# Mutating an antibody Fv against a tautomerase

The target was a tautomerase, or possibly one domain of it.

Target sequence: MPFTRILVREGWRDDDLQTLSDTLHEVLVAEFSVPPTDRFQLIESLPAARFIYDRHYLSGGRSDRYVLFSLVAGKSRSTEQKRSFYRVLSERLQQRLDLDPNDVMVVIQQTSAEEWSFSGGEMFDLSMIQ

The site lay mostly on two helical stretches, one around target Asp15 to Ala30 and the other around Arg87 to Arg96, with neighboring loops. The binder was an antibody Fv, numbered sequentially along each chain.

Starting design: VH: EVKLVESGGGLVAPGGSLKLSCAASGFDIDRRSISWVRQTPEKRLEWVAYISTSGGSTYYPDTVKGRFTISRDNAKNTLYLQMSSLKSEDTAIYYCIRQTVKNNYWGQGTTLTVSS VL: DVLMTQTPLSLPVSLGDQASISCRSSQTVLSPYIVNFFEWYLQKPGQSPKLLIYRISNRASGVPDRFSGSGSGTDFTLKISRVEAEDLGVYYCFQDYLYHFTFGGGTKLEIK

Predicted complex (target, then binder):
């Protein structure tokens, strides 16, 4: 049940944004065992004045195609799962979009089931998805 | 201009080995993922190897895993496919390709024939 | 392993006809809900394959609007609204999911 904000600078074509979204979901399903129907994403395109990032901090060089993946996770994953997720996401985006790995940034906020209510005013419990 | 040129094909006996080359121009191979795809005499297309940009990730289908190795020499801007334990089923035209979702660059191919 | 089954293997047509080619993806490896990186290629005699359609329904650059792709899940279709002589050749479907790159067996489009 991850919720992801995909933040990009204005100027991306809609079909390329769809590729970002679809690739993220494939990798979440494969690396984090996310159910295929469990897909919650926002894509936010920001003007340059509102999207401020350092071009070099822990990167070989960020471009105007910098992408921030801000994930809220409701289930913890192992260090090895996270390491694989970061690598595979970057590799697949590079192959599909020519997106430089230096432009891909991921931040995961870990939560528990109690921080989620999917609907109906009910607190989420992992037993609900069996 | 993006260009890929394969070479090194030939006739090899079963069980033999051969190394294919793919010379790239118009882009740096260390900045792009590259694949080898083969076309059999029956005109079937089969993916056989993939290498990521860092050279740290390589992937193969089960049909060639353990027998084929993809590699590159960034200084020469050249991709390689080392093939061993060759079988008659490996007879094909071998293409190197740079494939994105919207763009495809294929070489002209080099022919491997595995025959007694 | 993922298998891509194309039908028909041979499709004879008259110029100006509508043509339709089907491709079915197996579900032994992939989830039926996330097969979105699906493509169609045309290989003309003596040439390498060329991309026609990407992400199921998007025409590649320079591809005429008489070509259209559709489908979802495991079933995909390429349609040509009015076949022209330059459309003759072998058509391949292709699927990409996390390093599982699979081509269909091909459909030869040829004149009756």
């Amino acid at each position: 049940m991850p919720f992801t904000r995909i933040l990009v600078r204005e100027g991306w074509r809609d079909d390329d944004l769809q590729t970002l979204s679809d690739t993220l979901h494939e990798v979440l399903v494969a690396e984090f065992s996310v159910p295929p129907t469990d897909r919650f994403q926002l894509i936010e395109s920001l003007p340059a004045a509102r999207f401020i990032y350092d071009r070099h901090y822990l990167s070989g060089g960020r471009s105007d195609r910098y992408v921030l993946f801000s994930l809220v996770a409701g289930k913890s994953r192992s260090t090895e799962q996270k390491r694989s997720f970061y690598r595979v996401l970057s590799e697949r985006l590079q192959q599909r979009l020519d997106l430089d790995p230096n432009d891909v940034m991921v931040v995961i906020q870990q939560t528990s089931a109690e921080e989620w209510s999917f609907s109906g005013g009910e607190m989420f419990d992992l037993s609900m998805i069996q | 201009e993006v260009k890929l040129v394969e070479s090194g094909g030939g006739l090899v006996a079963p069980g033999g080995s051969l190394k294919l080359s793919c010379a790239a121009s118009g882009f740096d191979i260390d900045r792009r993922s590259i694949s080898w795809v083969r076309q059999t005499p029956e005109k079937r297309l089969e993916w056989v190897a993939y290498i990521s940009t860092s050279g740290g990730s390589t992937y193969y289908p089960d049909t060639v895993k353990g027998r084929f190795t993809i590699s590159r020499d960034n200084a020469k801007n050249t991709l390689y496919l080392q093939m061993s334990s060759l079988k008659s089923e490996d007879t094909a035209i071998y293409y190197c390709i740079r494939q994105t979702v919207k763009n495809n660059y294929w070489g002209q191919g080099t022919t491997l024939t595995v025959s007694s | 392993d993922v298998l891509m089954t194309q039908t028909p293997l041979s499709l004879p047509v008259s110029l100006g006809d509508q043509a339709s080619i089907s491709c079915r993806s197996s579900q032994t490896v992939l989830s039926p809900y996330i097969v979105n990186f699906f493509e169609w290629y045309l290989q003309k005699p003596g040439q390498s394959p060329k991309l026609l359609i990407y992400r199921i329904s998007n025409r590649a650059s320079g591809v005429p609007d008489r070509f259209s792709g559709s489908g979802s899940g495991t079933d995909f279709t390429l349609k040509i609204s009015r076949v022209e002589a330059e459309d003759l050749g072998v058509y391949y479907c292709f699927q990409d999911y996390l390093y599982h790159f699979t081509f269909g067996g091909g459909t030869k489009l040829e004149i009756k």

All structures and effects on binding described here were computed, and none was tested by experiment. Each variant was made from, and compared with, the best design so far, called the incumbent.

## Heavy-chain T100L + light-chain Y97R

Pairing T100L in CDR-H3 with Y97R in CDR-L3 scored far below the starting design. Heavy-chain Thr100 had grazed target Gln95, Arg96 and Asp98, while light-chain Tyr97 had rested against target Glu26. No reliable binding pose emerged to show which mutation was responsible.

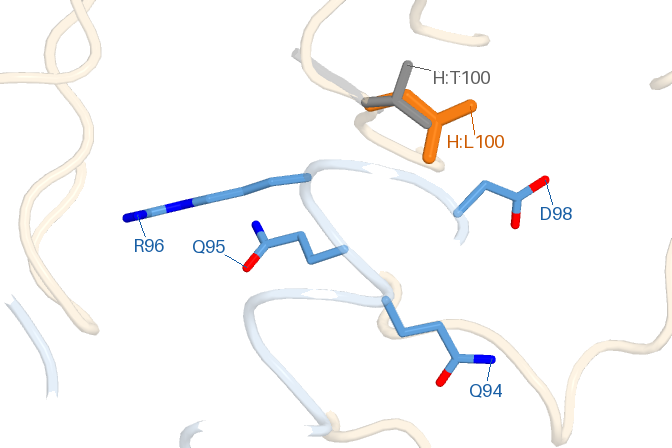
Heavy-chain T100L near target Gln95, Arg96 and Asp98, with the old side chain gray, the new one orange and target residues blue. Only one of the repeated predictions is pictured each time, with dashes for its possible hydrogen bonds; the text counts only contacts that most of the models share.

## Light-chain Y99E + F101S

The CDR-L3 variant Y99E + F101S scored far below the incumbent. Both aromatic rings had lain against target Arg92, and light-chain Tyr99 had hydrogen-bonded to target Glu91. The new pose was uncertain, but losing the rings and bringing an acid near Glu91 were plausible costs.

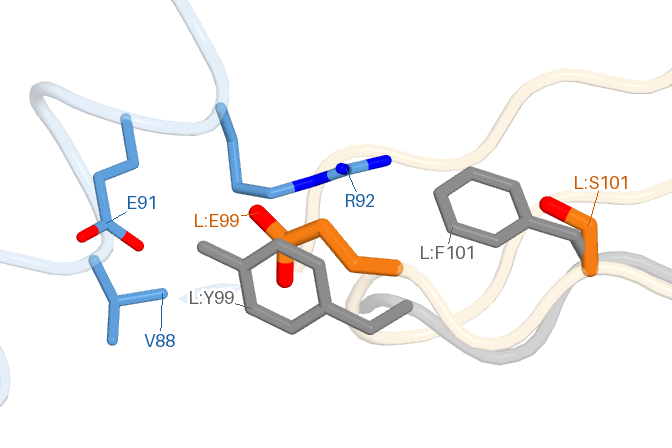
Light-chain Y99E + F101S, overlaid on the earlier pose beside target Glu91 and Arg92.

## Light-chain V35N + Y97R

With V35N in CDR-L1 and Y97R in CDR-L3, the variant scored above the incumbent and replaced it. Light-chain position 35 made no steady target contact before or after, and Arg97 only brushed target Glu26, where tyrosine had packed.

Elsewhere, light-chain Tyr33 gained packing against target His25 and Arg39, and light-chain Arg55 gained a hydrogen bond to target Gln18, while light-chain Leu98 left target Ala30. The benefit may have been indirect, and neither mutation could be credited alone.

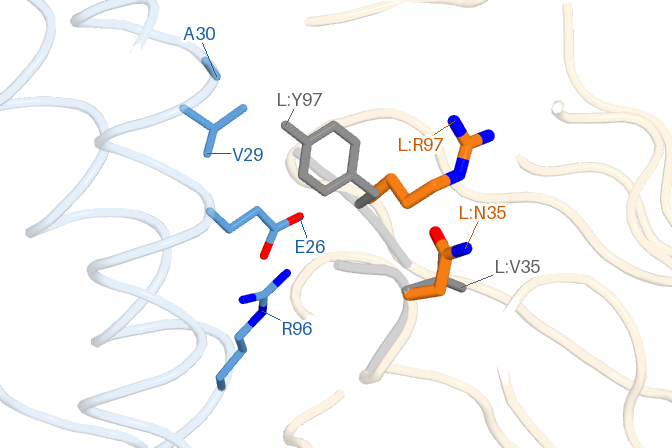
Light-chain V35N + Y97R near target Glu26, Val29 and Ala30.

## Heavy-chain D28T + Q99L

Combining D28T in CDR-H1 with Q99L in CDR-H3 scored far below the new incumbent and left the pose unresolved. Heavy-chain Asp28 had made no steady contact, whereas Gln99 had formed a hydrogen bond involving backbone with target Gln95. Leucine may have disturbed that polar arrangement.

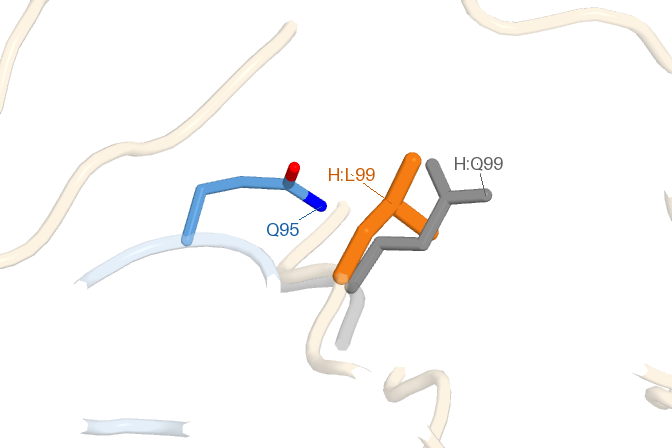
Heavy-chain Q99L, overlaid on the earlier pose beside target Gln95.

## Heavy-chain T53Y + Q99L

Joined with T53Y in CDR-H2, Q99L scored far below the incumbent. Heavy-chain Thr53 had packed against target Gln94, but no dependable pose showed what the larger tyrosine did. Suspicion fell on Q99L, which this variant shared with the previous one.

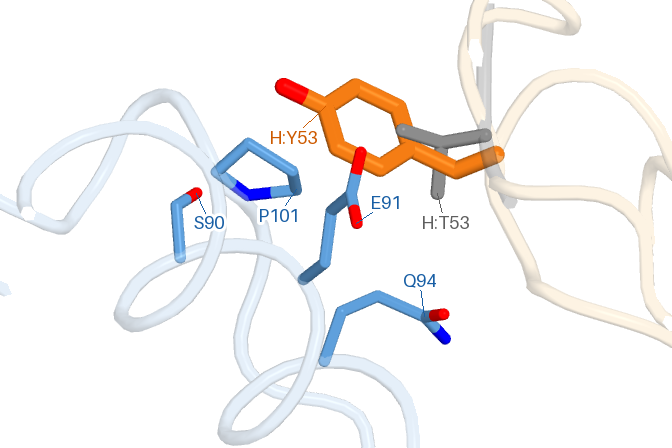
Heavy-chain T53Y, overlaid on the earlier pose among target Ser90, Glu91, Gln94 and Pro101.

## Heavy-chain S33T + light-chain F101D

S33T in CDR-H1 and F101D in CDR-L3 together scored far below the incumbent. Heavy-chain Ser33 had hydrogen-bonded to target Gln94 and packed against Gln95; the branched threonine only skimmed them. Light-chain Asp101 lost the ring's contact with target Arg92, despite its complementary charge. Hydrogen bonds from heavy-chain Ser57 and Tyr59 to target Arg87 also disappeared, as did Ser57's bond to target Glu91.

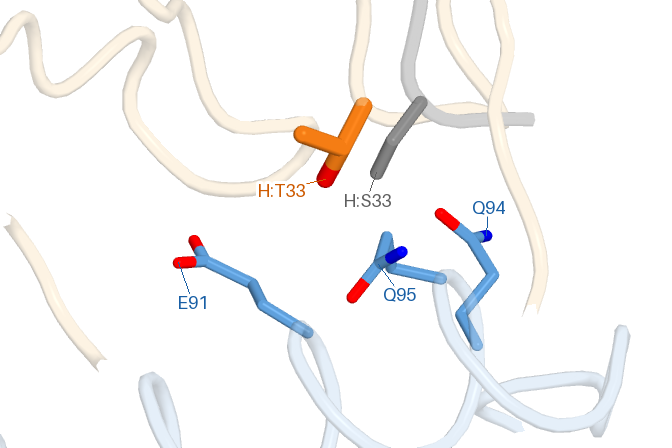
Heavy-chain S33T beside target Glu91, Gln94 and Gln95.

## Heavy-chain T100E + light-chain L98H

The variant carrying T100E in CDR-H3 and L98H in CDR-L3 scored far below the incumbent, with no trustworthy pose. Light-chain Leu98 had packed against target Glu26 and Arg92, a place that might suit polar histidine less well. Heavy-chain Glu100 may also have put an unwelcome charge near target Asp98.

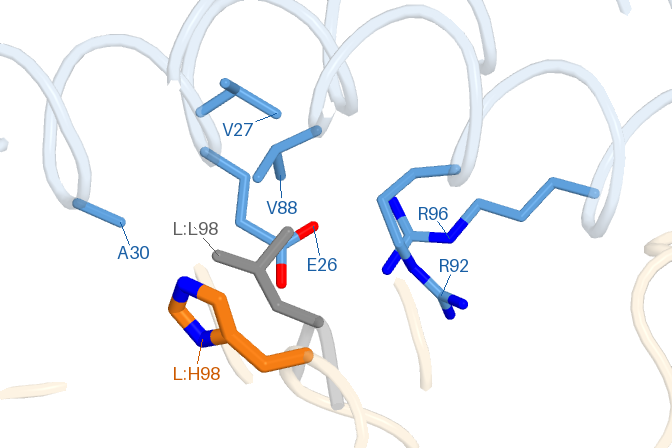
Light-chain L98H, overlaid on the earlier pose near target Glu26, Val88 and Arg92.

## Heavy-chain S57I + R98K

S57I in CDR-H2 plus R98K in CDR-H3 scored far below the incumbent. Heavy-chain Lys98 preserved the salt bridge to target Asp98. Isoleucine, lacking a hydroxyl, could not keep serine's hydrogen bonds to target Arg87 and Glu91, and heavy-chain Tyr59 lost its bond to Arg87 too. These losses probably outweighed new contacts elsewhere.

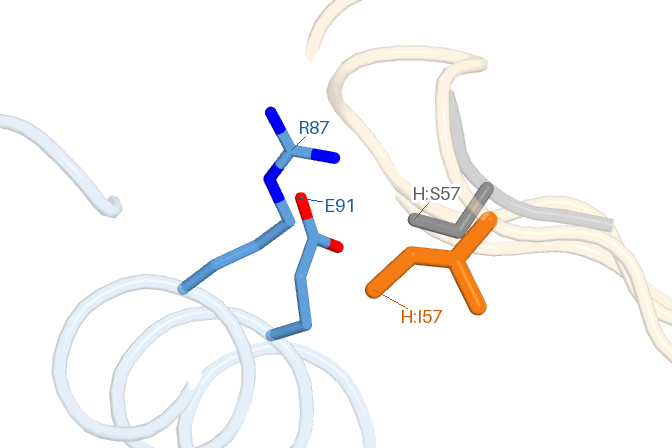
Heavy-chain S57I beside target Arg87 and Glu91.

## Heavy-chain Y50D + S52N

Two CDR-H2 mutations, Y50D + S52N, scored far below the incumbent. Heavy-chain Ser52 had hydrogen-bonded to target Glu91, which Tyr50 touched lightly. The variant could not be placed with confidence, though aspartate might have repelled Glu91 and asparagine might have crowded it.

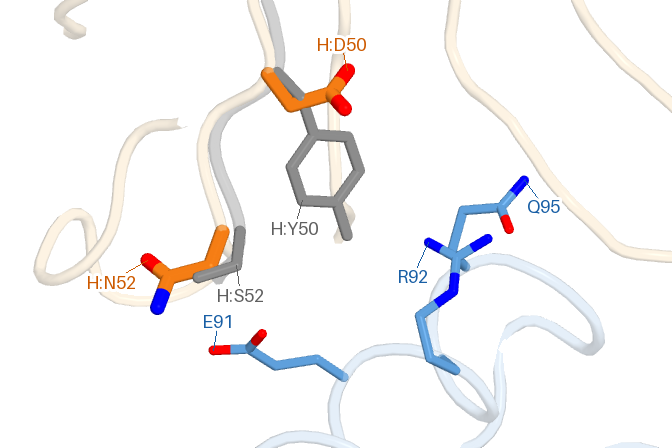
Heavy-chain Y50D + S52N, overlaid on the earlier pose near target Glu91, Arg92 and Gln95.

## Heavy-chain Y50F + Q99D

Y50F with Q99D also scored far below the incumbent and yielded no clear pose. Phenylalanine removed only a hydroxyl from a residue with marginal contacts. Aspartate shortened and charged heavy-chain position 99, the partner of target Gln95, suggesting again that glutamine mattered there.

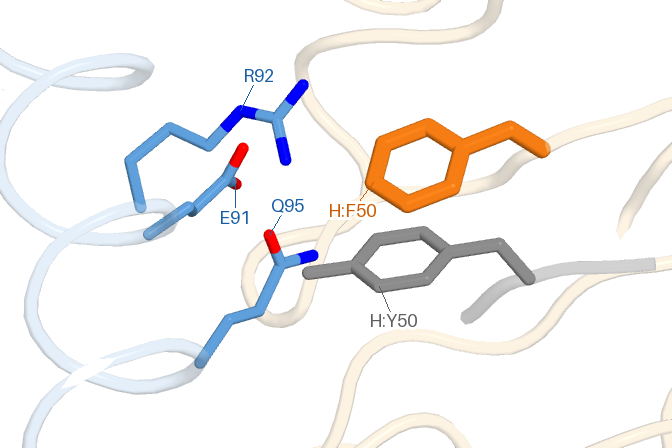
Heavy-chain Y50F near target Glu91, Arg92 and Gln95.

## Heavy-chain R31S + light-chain Y54H

Mutating CDR-H1 with R31S and the framework with Y54H gave a variant that scored far below the incumbent. Heavy-chain Arg31 had formed a salt bridge with target Asp100, and light-chain Tyr54 a hydrogen bond with target Asp15. The shorter replacements may have reached neither acid, although the pose was too uncertain to tell.

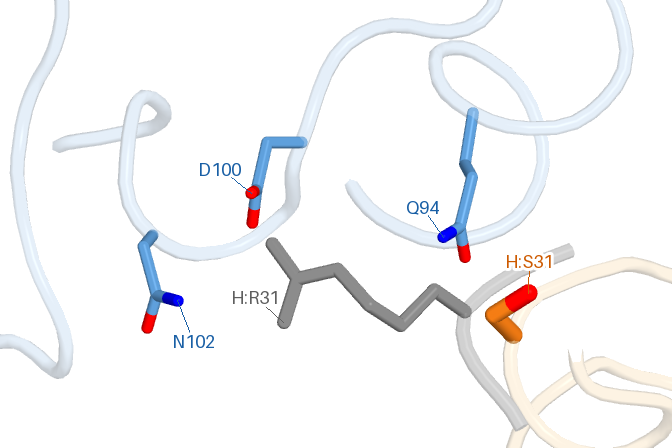
Heavy-chain R31S near target Gln94, Asp100 and Asn102.

## Heavy-chain S33G + light-chain Y33I

S33G in CDR-H1 combined with Y33I in CDR-L1 scored far below the incumbent. Glycine lost serine's contacts with target Gln94 and Gln95. Light-chain Ile33 still packed against target His25 and Arg39, exchanging Thr37 for Asp22. Heavy-chain Thr53 gained a hydrogen bond to target Gln94, but light-chain Tyr99 lost its bond to target Glu91. Removing serine seemed the likelier cost.

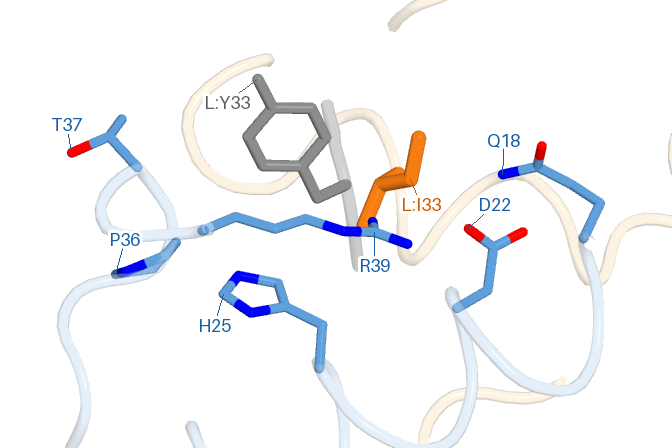
Light-chain Y33I among target Asp22, His25, Thr37 and Arg39.

## Light-chain R55H + F101E

R55H in CDR-L2 with F101E in CDR-L3 scored far below the incumbent, and no convincing pose formed. Light-chain Arg55 had hydrogen-bonded to target Gln18 and paired with Asp22, roles ill suited to shorter, mostly neutral histidine. Glutamate again removed the ring from beside target Arg92.

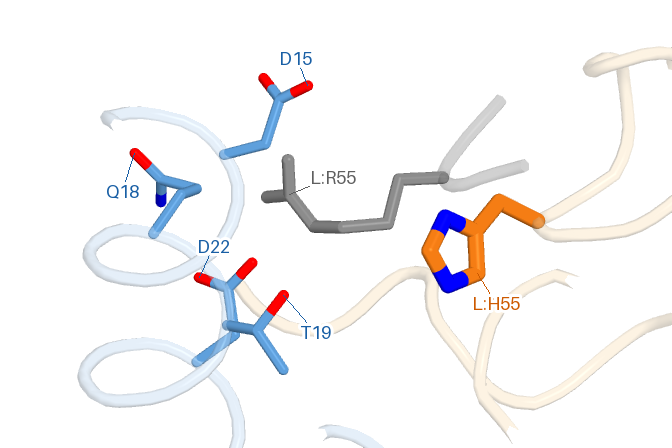
Light-chain R55H near target Asp15, Gln18 and Asp22.

## Light-chain Y33D + F37P

The CDR-L1 pair Y33D + F37P scored far below the incumbent. Light-chain Tyr33 had lain against target His25, Thr37 and Arg39, and Phe37 against target Thr19, Asp22 and Arg96. The Fv adopted a different pose, with Asp33 against target Ser63 and Asp64, and Pro37 against target Arg13. The rings had probably helped anchor the original orientation.

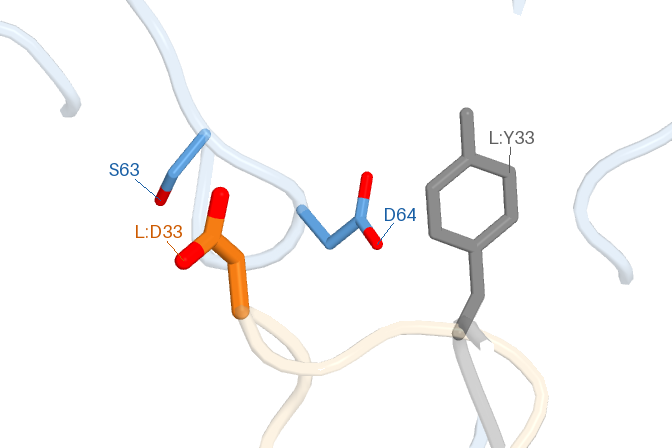
Light-chain Y33D near target Ser63 and Asp64, with the old binder overlaid on the variant's pose.

## Heavy-chain R98I + light-chain F37N

With R98I in CDR-H3 and F37N in CDR-L1, the design scored far below the incumbent and lacked a credible pose. Isoleucine could not form a salt bridge with target Asp98, and asparagine offered less surface than phenylalanine for packing against target Thr19, Asp22 and Arg96. Either could have been costly.

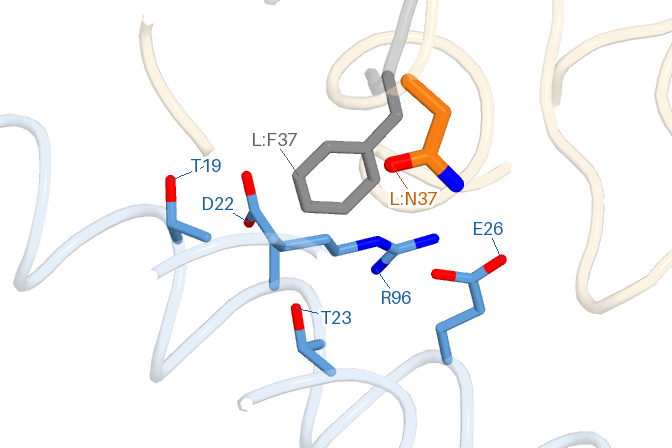
Light-chain F37N, overlaid on the earlier pose near target Thr19, Asp22 and Arg96.

## Heavy-chain T100N + V101W

The adjacent CDR-H3 mutations T100N + V101W scored far below the incumbent. Heavy-chain Asn100 remained peripheral. Trp101 packed against target Arg96 and Leu97 and hydrogen-bonded to the Arg96 backbone, but valine's backbone-to-backbone bond was gone. Heavy-chain Ser33 lost its bonds to target Gln94, and heavy-chain Arg32 its packing against target Asp98, suggesting that the added bulk had displaced CDR-H1.

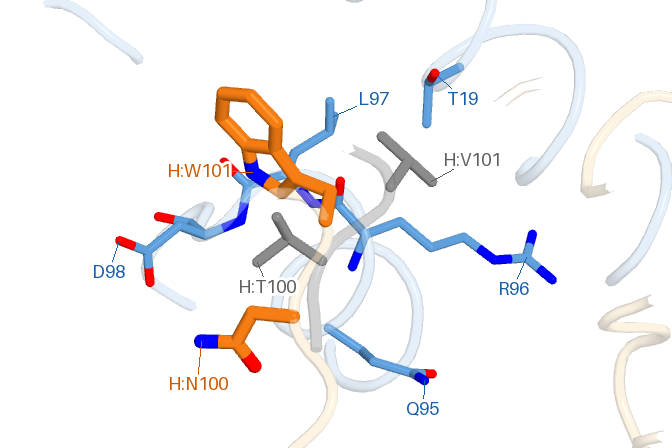
Heavy-chain T100N + V101W near target Gln95, Arg96, Leu97 and Asp98.

## Heavy-chain R32K + T53Y

R32K in CDR-H1 together with T53Y in CDR-H2 scored above the incumbent and was kept. Heavy-chain Lys32 retained arginine's packing and salt bridge with target Asp98. Where threonine had packed only against target Gln94, Tyr53 also covered Ser90, Glu91 and Pro101 and hydrogen-bonded to Ser90.

That broader contact plausibly outweighed the loss of heavy-chain Tyr59's bond to target Arg87, although neither mutation was tested alone. The result also pointed to Q99L as the trouble in the earlier T53Y variant.

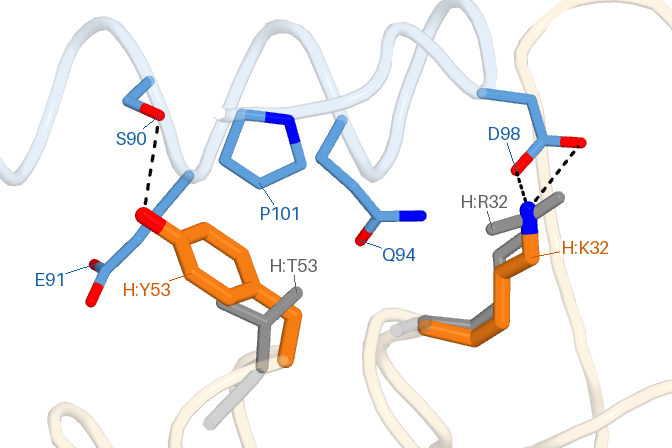
Heavy-chain R32K + T53Y beside target Ser90, Glu91, Gln94, Asp98 and Pro101.

## The final design and what the target favored

The best design carried heavy-chain R32K + T53Y and light-chain V35N + Y97R. It scored far above the start, with a confidently predicted interface.

Final design: VH: EVKLVESGGGLVAPGGSLKLSCAASGFDIDRKSISWVRQTPEKRLEWVAYISYSGGSTYYPDTVKGRFTISRDNAKNTLYLQMSSLKSEDTAIYYCIRQTVKNNYWGQGTTLTVSS VL: DVLMTQTPLSLPVSLGDQASISCRSSQTVLSPYINNFFEWYLQKPGQSPKLLIYRISNRASGVPDRFSGSGSGTDFTLKISRVEAEDLGVYYCFQDRLYHFTFGGGTKLEIK

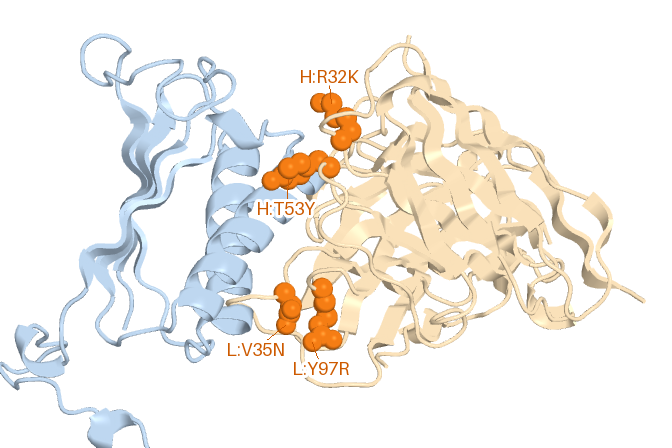
The whole final complex, with the target pale blue, the binder pale orange and side chains differing from the start as orange spheres.

Because mutations came in pairs, preferences at single positions remained inferences. The predictions favored positive side chains facing the target's acids: heavy-chain 31 at Asp100, heavy-chain 32 and 98 at Asp98, heavy-chain 102 at Asp15 and Asp16, and light-chain 55 at Asp22. Light-chain Asp96 answered target Arg92 and Arg96.

Along the target helix bearing Arg87, Glu91 and Gln94, the models favored small hydroxyl residues at heavy-chain 33, 52 and 57, with room for tyrosine at 53. They also favored aromatic rings at light-chain 37, 99 and 101, against target Arg96 and Arg92, and retention of heavy-chain Gln99, Thr100 and Val101. The changes to avoid, on these predictions, were replacing those rings with small or acidic residues, removing salt bridges or serine hydroxyls, and adding bulk to CDR-H3.